Student: The target is a STAS/SEC14 domain-containing protein from Pseudomonadota, and the site is a largely helical patch of its surface. The binder is a nanobody, numbered sequentially along its chain.

Target sequence: MPAEILYRKDPEGLVFIYTGDVIGADIIGVNDKIADQKDCTYQISDFSRANSIKITPKELHRIAIQDCSIPEQYKLEKMAIIGNKAKYARLVDLYYTFAEIWVGKQRQYETRTFDTIEEANEWIGLK

Starting nanobody: QVQLQESGGGLVQAGGSLRLSCAASGNDDDLYLLGWYRQAPGKEREFVAAIDTDGLKKYADSVKGRFTISRDNAKNTVYLQMNSLKPEDTAVYYCASLVTRYWGQGTQVTVSS

The two are predicted to dock like this:
Amino acid sequence: MPAEILYRKDPEGLVFIYTGDVIGADIIGVNDKIADQKDCTYQISDFSRANSIKITPKELHRIAIQDCSIPEQYKLEKMAIIGNKAKYARLVDLYYTFAEIWVGKQRQYETRTFDTIEEANEWIGLK
Amino acid sequence: QVQLQESGGGLVQAGGSLRLSCAASGNDDDLYLLGWYRQAPGKEREFVAAIDTDGLKKYADSVKGRFTISRDNAKNTVYLQMNSLKPEDTAVYYCASLVTRYWGQGTQVTVSS
């Protein structure tokens, strides 16, 4: 299912909320729809309400390309992924393999995974 | 489960060539991204080359232009053609599934000067 996209202020950021049965096309489609977001300092991808997450290696490769193609002049500093860390640890490891090894572009922002929105907000510095 | 069997290693003089093969088995997603790592004596294992099912390839800088990776998807076999070999290419070469992070037992390549 397509994600709900929320734009936040003070500081500017994007929140993607995924529900239902999530496939890689949903994530790719969200990333394709993002307009000029050069002032956002963080992104949160919240999968905590998803029933399932099934992303093929090919789809995950494309997601890594999208993430590594974010322009360097953008203000993005932190990208948080929220979901069951233990259940999806292999998927996250594969994402980093694609992003760091296979695509291999330097990213100006840090990515981290969390079990809860509260942990992610603390890391980002939101109140 | 992923199974990986390397072959084709050996002793070769500098400037020579070898072709490594890796027979892979497993489900299609686990075999999406296959490649080669190598480990020289006293050094950490390092990435050499990888190839996905669509034929997109990536190489470590140290082997670009000398090594060529290819795959036969019908046989789930990956090949590493190694040309213009140098003594510093001496290592155990491991076939790997980058999706699962499993690798085989390795095959020794020794390049004499």

How are the mutants judged?

Tutor: All structures and effects on binding are computed, with nothing measured. Each mutant is made from the best design so far and compared with it.

Student: What does D29F/L33R/L34M do?

Tutor: In CDR1, Asp29 touches target Pro57, Leu33 meets target Phe98 and Trp102, and Leu34 has no steady contact. Computed binding goes down sharply, leaving no reliable pose. A charge against those aromatic rings may be costly, but the substitutions are not separated.

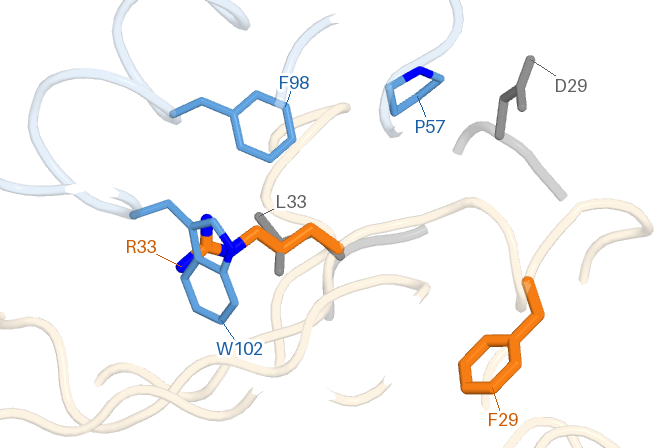
L33R and D29F are overlaid on the earlier pose near target Pro57, Phe98 and Trp102, with old side chains gray, new ones orange and target residues blue. Each close-up shows one of several predicted models, with close polar atoms joined by dashes; the text goes by what most predictions agree on, which may be fewer bonds.

Student: And I51M?

Tutor: Ile51 in CDR2 only grazes target Trp102. Predicted binding is essentially unchanged, so isoleucine stays. Methionine is just as peripheral, which may explain this, although binder Leu33 loses contact with target Phe98.

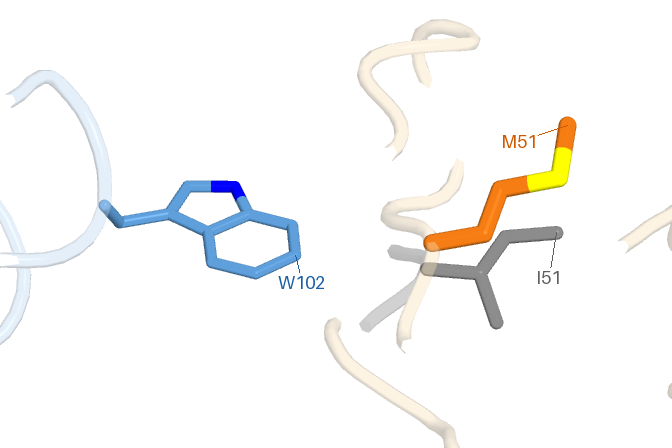
I51M is shown beside target Trp102.

Student: What about L33G/V99P/R101L?

Tutor: Binder Leu33 lies against target Phe98 and Trp102. In CDR3, Val99 touches target Pro57 and Leu94, and Arg101 hydrogen-bonds to target Thr97. This mutant is a much poorer predicted binder and cannot be placed confidently. Lost packing, a lost hydrogen bond and proline's backbone constraint could each contribute.

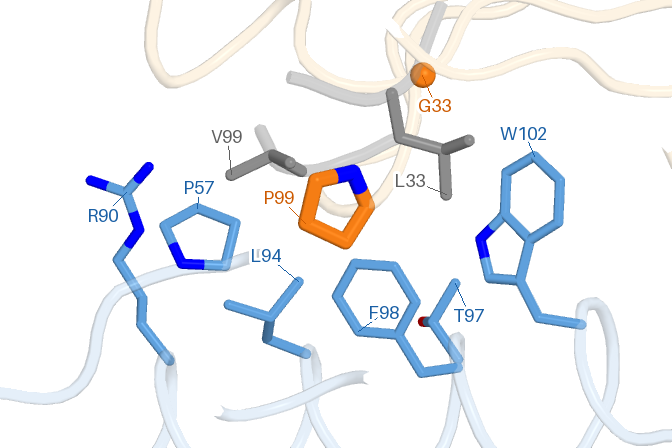
V99P and L33G appear with target Pro57, Leu94, Phe98 and Trp102.

Student: How does D29L fare?

Tutor: Binder Asp29 rests on target Pro57. With leucine, predicted binding is reduced and the pose becomes uncertain. A hydrophobic side chain apparently cannot replace the carboxylate, even beside a proline ring.

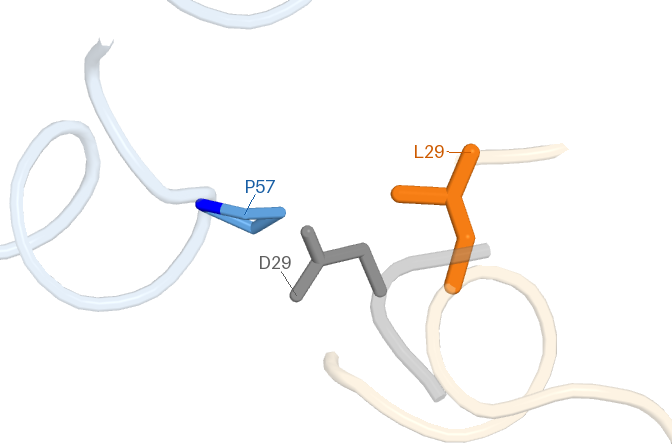
D29L is shown next to target Pro57.

Student: And D29E?

Tutor: This lengthens the same acidic side chain at target Pro57. Computed binding goes up, and D29E is carried forward. Glutamate keeps that contact, while binder Asp52 gains target His61, and binder Lys58 and Leu98 gain target Ile101. Binder Ala50 leaves target Trp102. The extra reach may let the nanobody settle differently while keeping its charge.

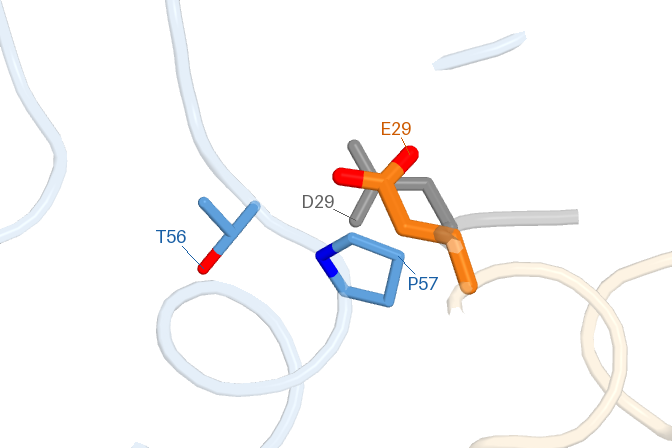
D29E appears with target Thr56 and Pro57.

Student: What happens with E29F?

Tutor: Binder Glu29 sits against target Pro57. Predicted binding is greatly reduced, with no dependable pose. As with leucine, this suggests that a nonpolar group suits the position poorly.

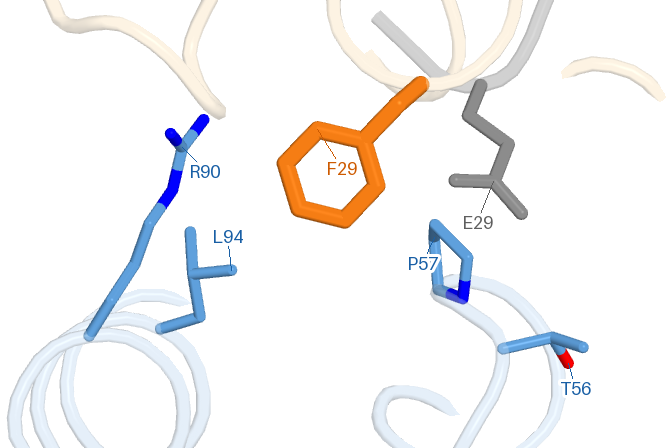
E29F is shown among target Thr56, Pro57, Arg90 and Leu94.

Student: What about Y32R?

Tutor: Tyr32 in CDR1 nestles against target Pro57, Lys58 and His61, hydrogen-bonding to the histidine. Computed binding falls steeply, and the placement is unresolved. Arginine probably cannot reproduce the ring's packing, and it would bring positive charge near the target's lysine.

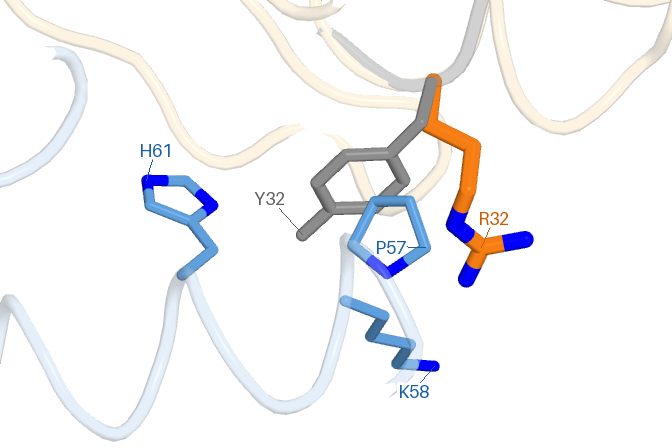
Y32R is overlaid on the earlier pose beside target Pro57, Lys58 and His61.

Student: And E29K/Y32G/T100V?

Tutor: Binder Glu29 touches target Pro57, binder Tyr32 contacts target Pro57, Lys58 and His61, and binder Thr100 brushes target Arg90. The result is a far poorer predicted binder without a convincing pose. Charge reversal and loss of the ring are both plausible causes.

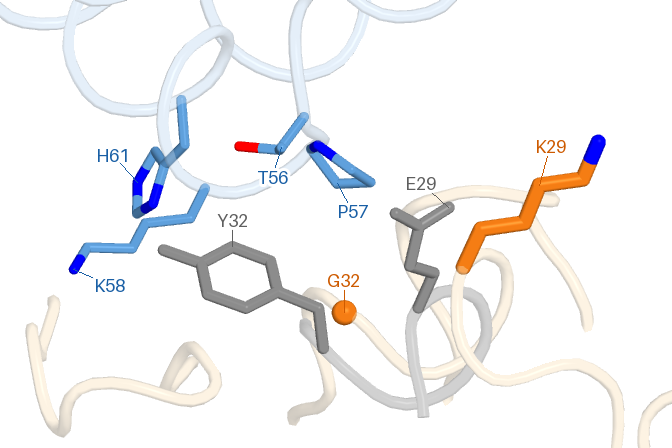
Y32G and E29K appear with target Thr56, Pro57, Lys58 and His61.

Student: What does E29G do?

Tutor: It removes the binder side chain lying on target Pro57. Predicted binding is reduced. Glycine hardly reaches the proline, and binder Phe47, Asp52 and Lys58 lose packing. Binder Ala50 regains target Trp102 and binder Lys58 hydrogen-bonds to the backbone of target Ile101, apparently without compensating. Glutamate may therefore help position the wider interface.

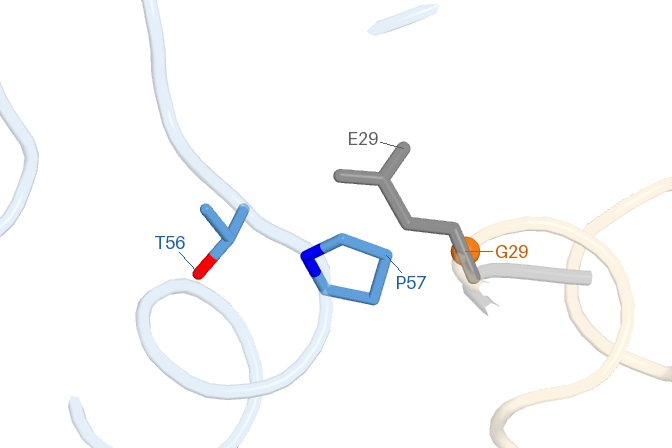
E29G is shown by target Thr56 and Pro57.

Student: And K58L in the binder?

Tutor: This CDR2 lysine leans on target Ile101 and Trp102. Computed binding goes down a long way, and no clear pose emerges. Despite its hydrophobic neighbours, the position may need a polar tip that can face water.

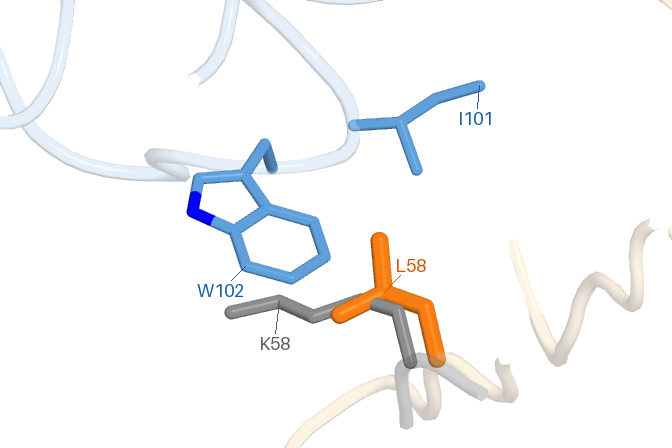
K58L appears beside target Ile101 and Trp102.

Student: How about L33M?

Tutor: In the best design so far, binder Leu33 touches target His61 and Phe98. The mutant is a better predicted binder, so L33M joins D29E. Methionine has the same partners, and its flexible, unbranched chain perhaps fits their rings more closely.

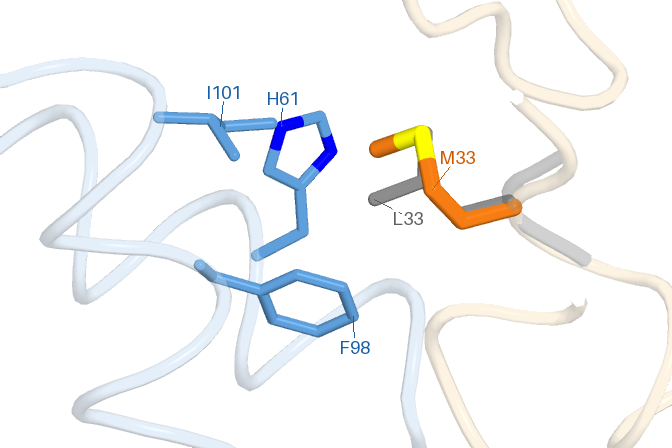
L33M is shown with target His61, Phe98 and Ile101.

Student: What about R101G?

Tutor: Binder Arg101 now only skims target Asp93 and Thr97. Predicted binding stays about level, and arginine is retained. Glycine makes no steady contact, but there seems to be little to lose in this pose.

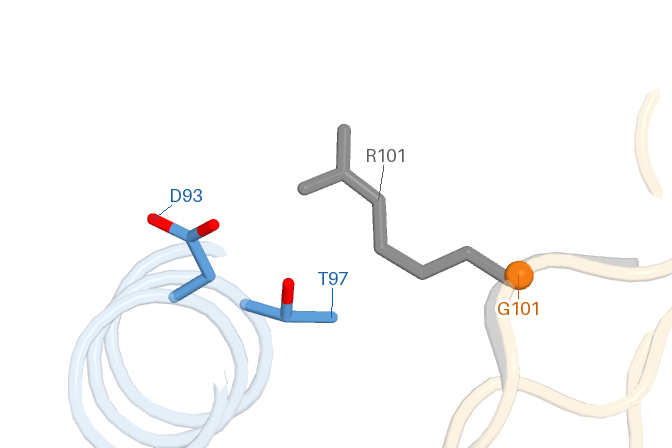
R101G appears near target Asp93 and Thr97.

Student: What comes of D52E/K58S/L98I?

Tutor: Binder Asp52 grazes target His61, binder Lys58 meets target Ile101 and Trp102, and Leu98 in CDR3 touches target Thr97 and Ile101. Predicted binding is improved, and all three are kept. Binder Glu52 still only grazes the histidine, Ser58 contacts target Ile101, and Ile98 contacts target Phe98 and Ile101. The new packing against phenylalanine may help, though this mutant alone cannot assign credit.

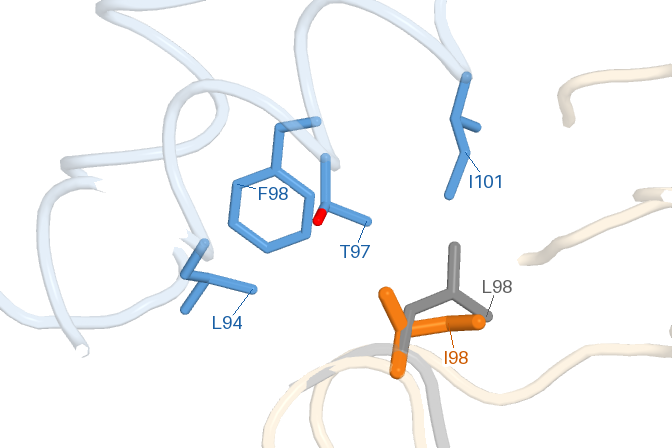
L98I is shown among target Leu94, Thr97, Phe98 and Ile101.

Student: What if I98L reverses just that substitution?

Tutor: Binder Ile98 spans target Phe98 and Ile101. Computed binding goes down, so isoleucine stays. Leucine keeps only target Ile101, whose backbone gains a hydrogen bond from binder Ser58. This isolates a benefit of isoleucine, probably because its branching places it against the phenylalanine.

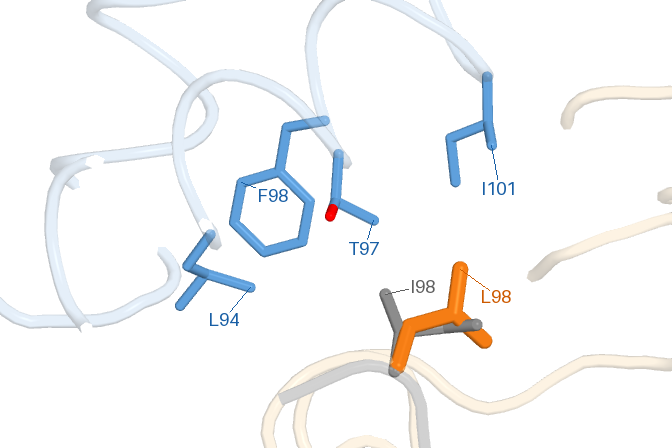
I98L appears with target Leu94, Thr97, Phe98 and Ile101.

Student: And Y32K/Y59K/I98N?

Tutor: Binder Tyr32 contacts target Pro57, Lys58, His61 and Phe98, binder Tyr59 has no steady partner, and binder Ile98 touches target Phe98 and Ile101. Predicted binding is severely reduced, with no trustworthy pose. Replacing two packing residues with strongly polar ones is a likely cause, though their shares are unknown.

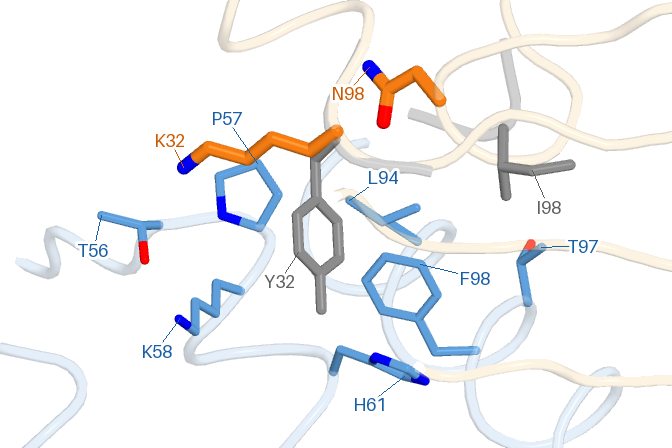
Y32K and I98N are overlaid on the earlier pose near target Pro57, Lys58, His61 and Phe98.

Student: What does R101H do?

Tutor: In the best design so far, binder Arg101 forms a salt bridge with target Asp93 and a hydrogen bond with target Thr97. Computed binding hardly moves, and arginine remains. Histidine hydrogen-bonds to the aspartate and rests on the threonine, suggesting that the salt bridge is replaceable.

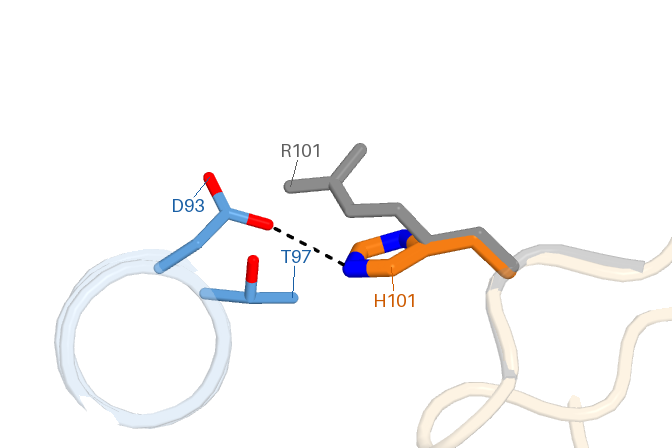
R101H is shown beside target Asp93 and Thr97.

Student: How about A50D?

Tutor: Ala50 in CDR2 lightly touches target Ile101. This mutant is a much poorer predicted binder. Aspartate presses against that isoleucine, while binder Ser58 and Ile98 lose contact with it. A carboxylate there probably sheds water without gaining a polar partner.

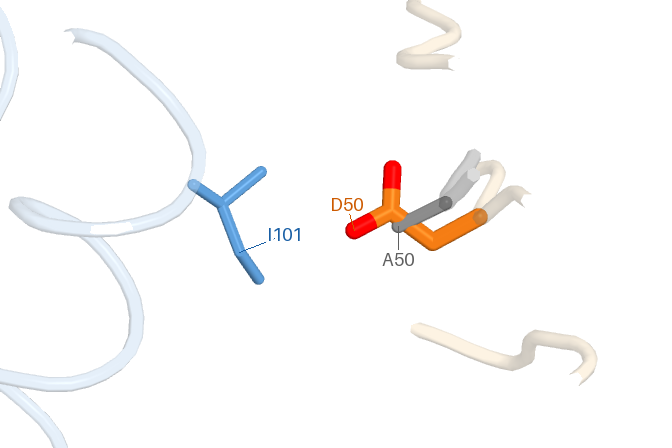
A50D appears next to target Ile101.

Student: And Y32W/M33G/R101K?

Tutor: Binder Tyr32 touches target Pro57, Lys58, His61 and Phe98, sharing the last two with binder Met33, while binder Arg101 bonds to target Asp93 and Thr97. Predicted binding is reduced. Tryptophan adds target Trp102 but lacks tyrosine's hydrogen bond to the histidine, glycine gives up methionine's packing, and lysine preserves arginine's bonds. Binder Glu29 gains target Thr56, and binder Ala50 and Glu52 gain target Trp102. The losses around the histidine may outweigh these additions, but no substitution is isolated.

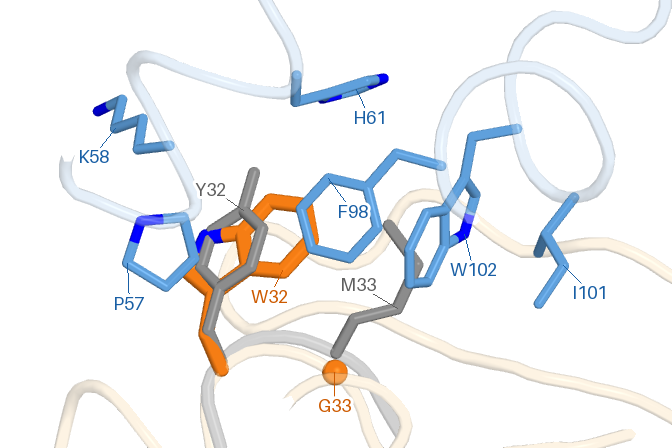
Y32W and M33G are shown with target Pro57, Lys58, His61, Phe98 and Trp102.

Student: What about S58D?

Tutor: Binder Ser58 lies against target Ile101. Computed binding goes down heavily, even though aspartate touches both target Ile101 and Trp102. The contacts alone do not explain this, but negative charge beside these hydrophobic residues may again be costly.

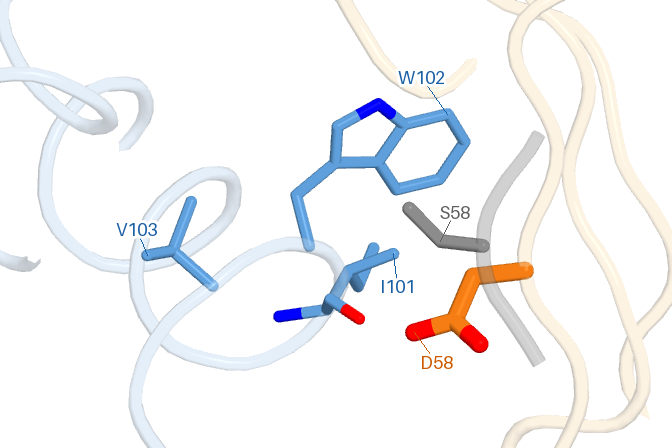
S58D appears beside target Ile101, Trp102 and Val103.

Student: Which design comes out best overall?

Tutor: The one carrying D29E/L33M/D52E/K58S/L98I. It is a far better predicted binder than the start, with moderate confidence in its modelled interface.

Final sequence: QVQLQESGGGLVQAGGSLRLSCAASGNDEDLYMLGWYRQAPGKEREFVAAIETDGLKSYADSVKGRFTISRDNAKNTVYLQMNSLKPEDTAVYYCASIVTRYWGQGTQVTVSS

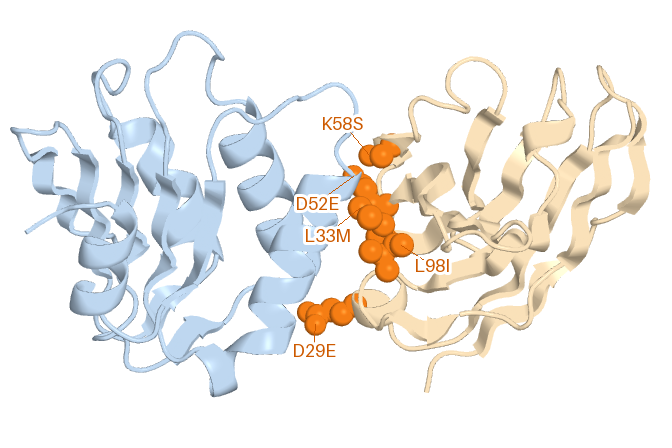
The whole final complex shows the target in pale blue and the binder in pale orange, with side chains that differ from the start as orange spheres.

Student: So what does this target want from a binder?

Tutor: In CDR1, the predictions favor glutamate at 29 against target Pro57, tyrosine at 32 for ring packing and a hydrogen bond to target His61, and methionine at 33 against target His61 and Phe98. Around target Ile101, they favor isoleucine at binder position 98, alanine over aspartate at 50, and a polar, nonacidic residue at 58.

Binder Phe47, Leu56 and Val99 add hydrophobic contacts, and binder Asp54 forms a salt bridge with target Lys58, though none is tested alone. Binder positions 51 and 101 appear tolerant of the substitutions tried. The predictions argue against hydrophobic residues or glycine at binder position 29, positive charge at 32, leucine at 58, and carboxylates facing target Ile101.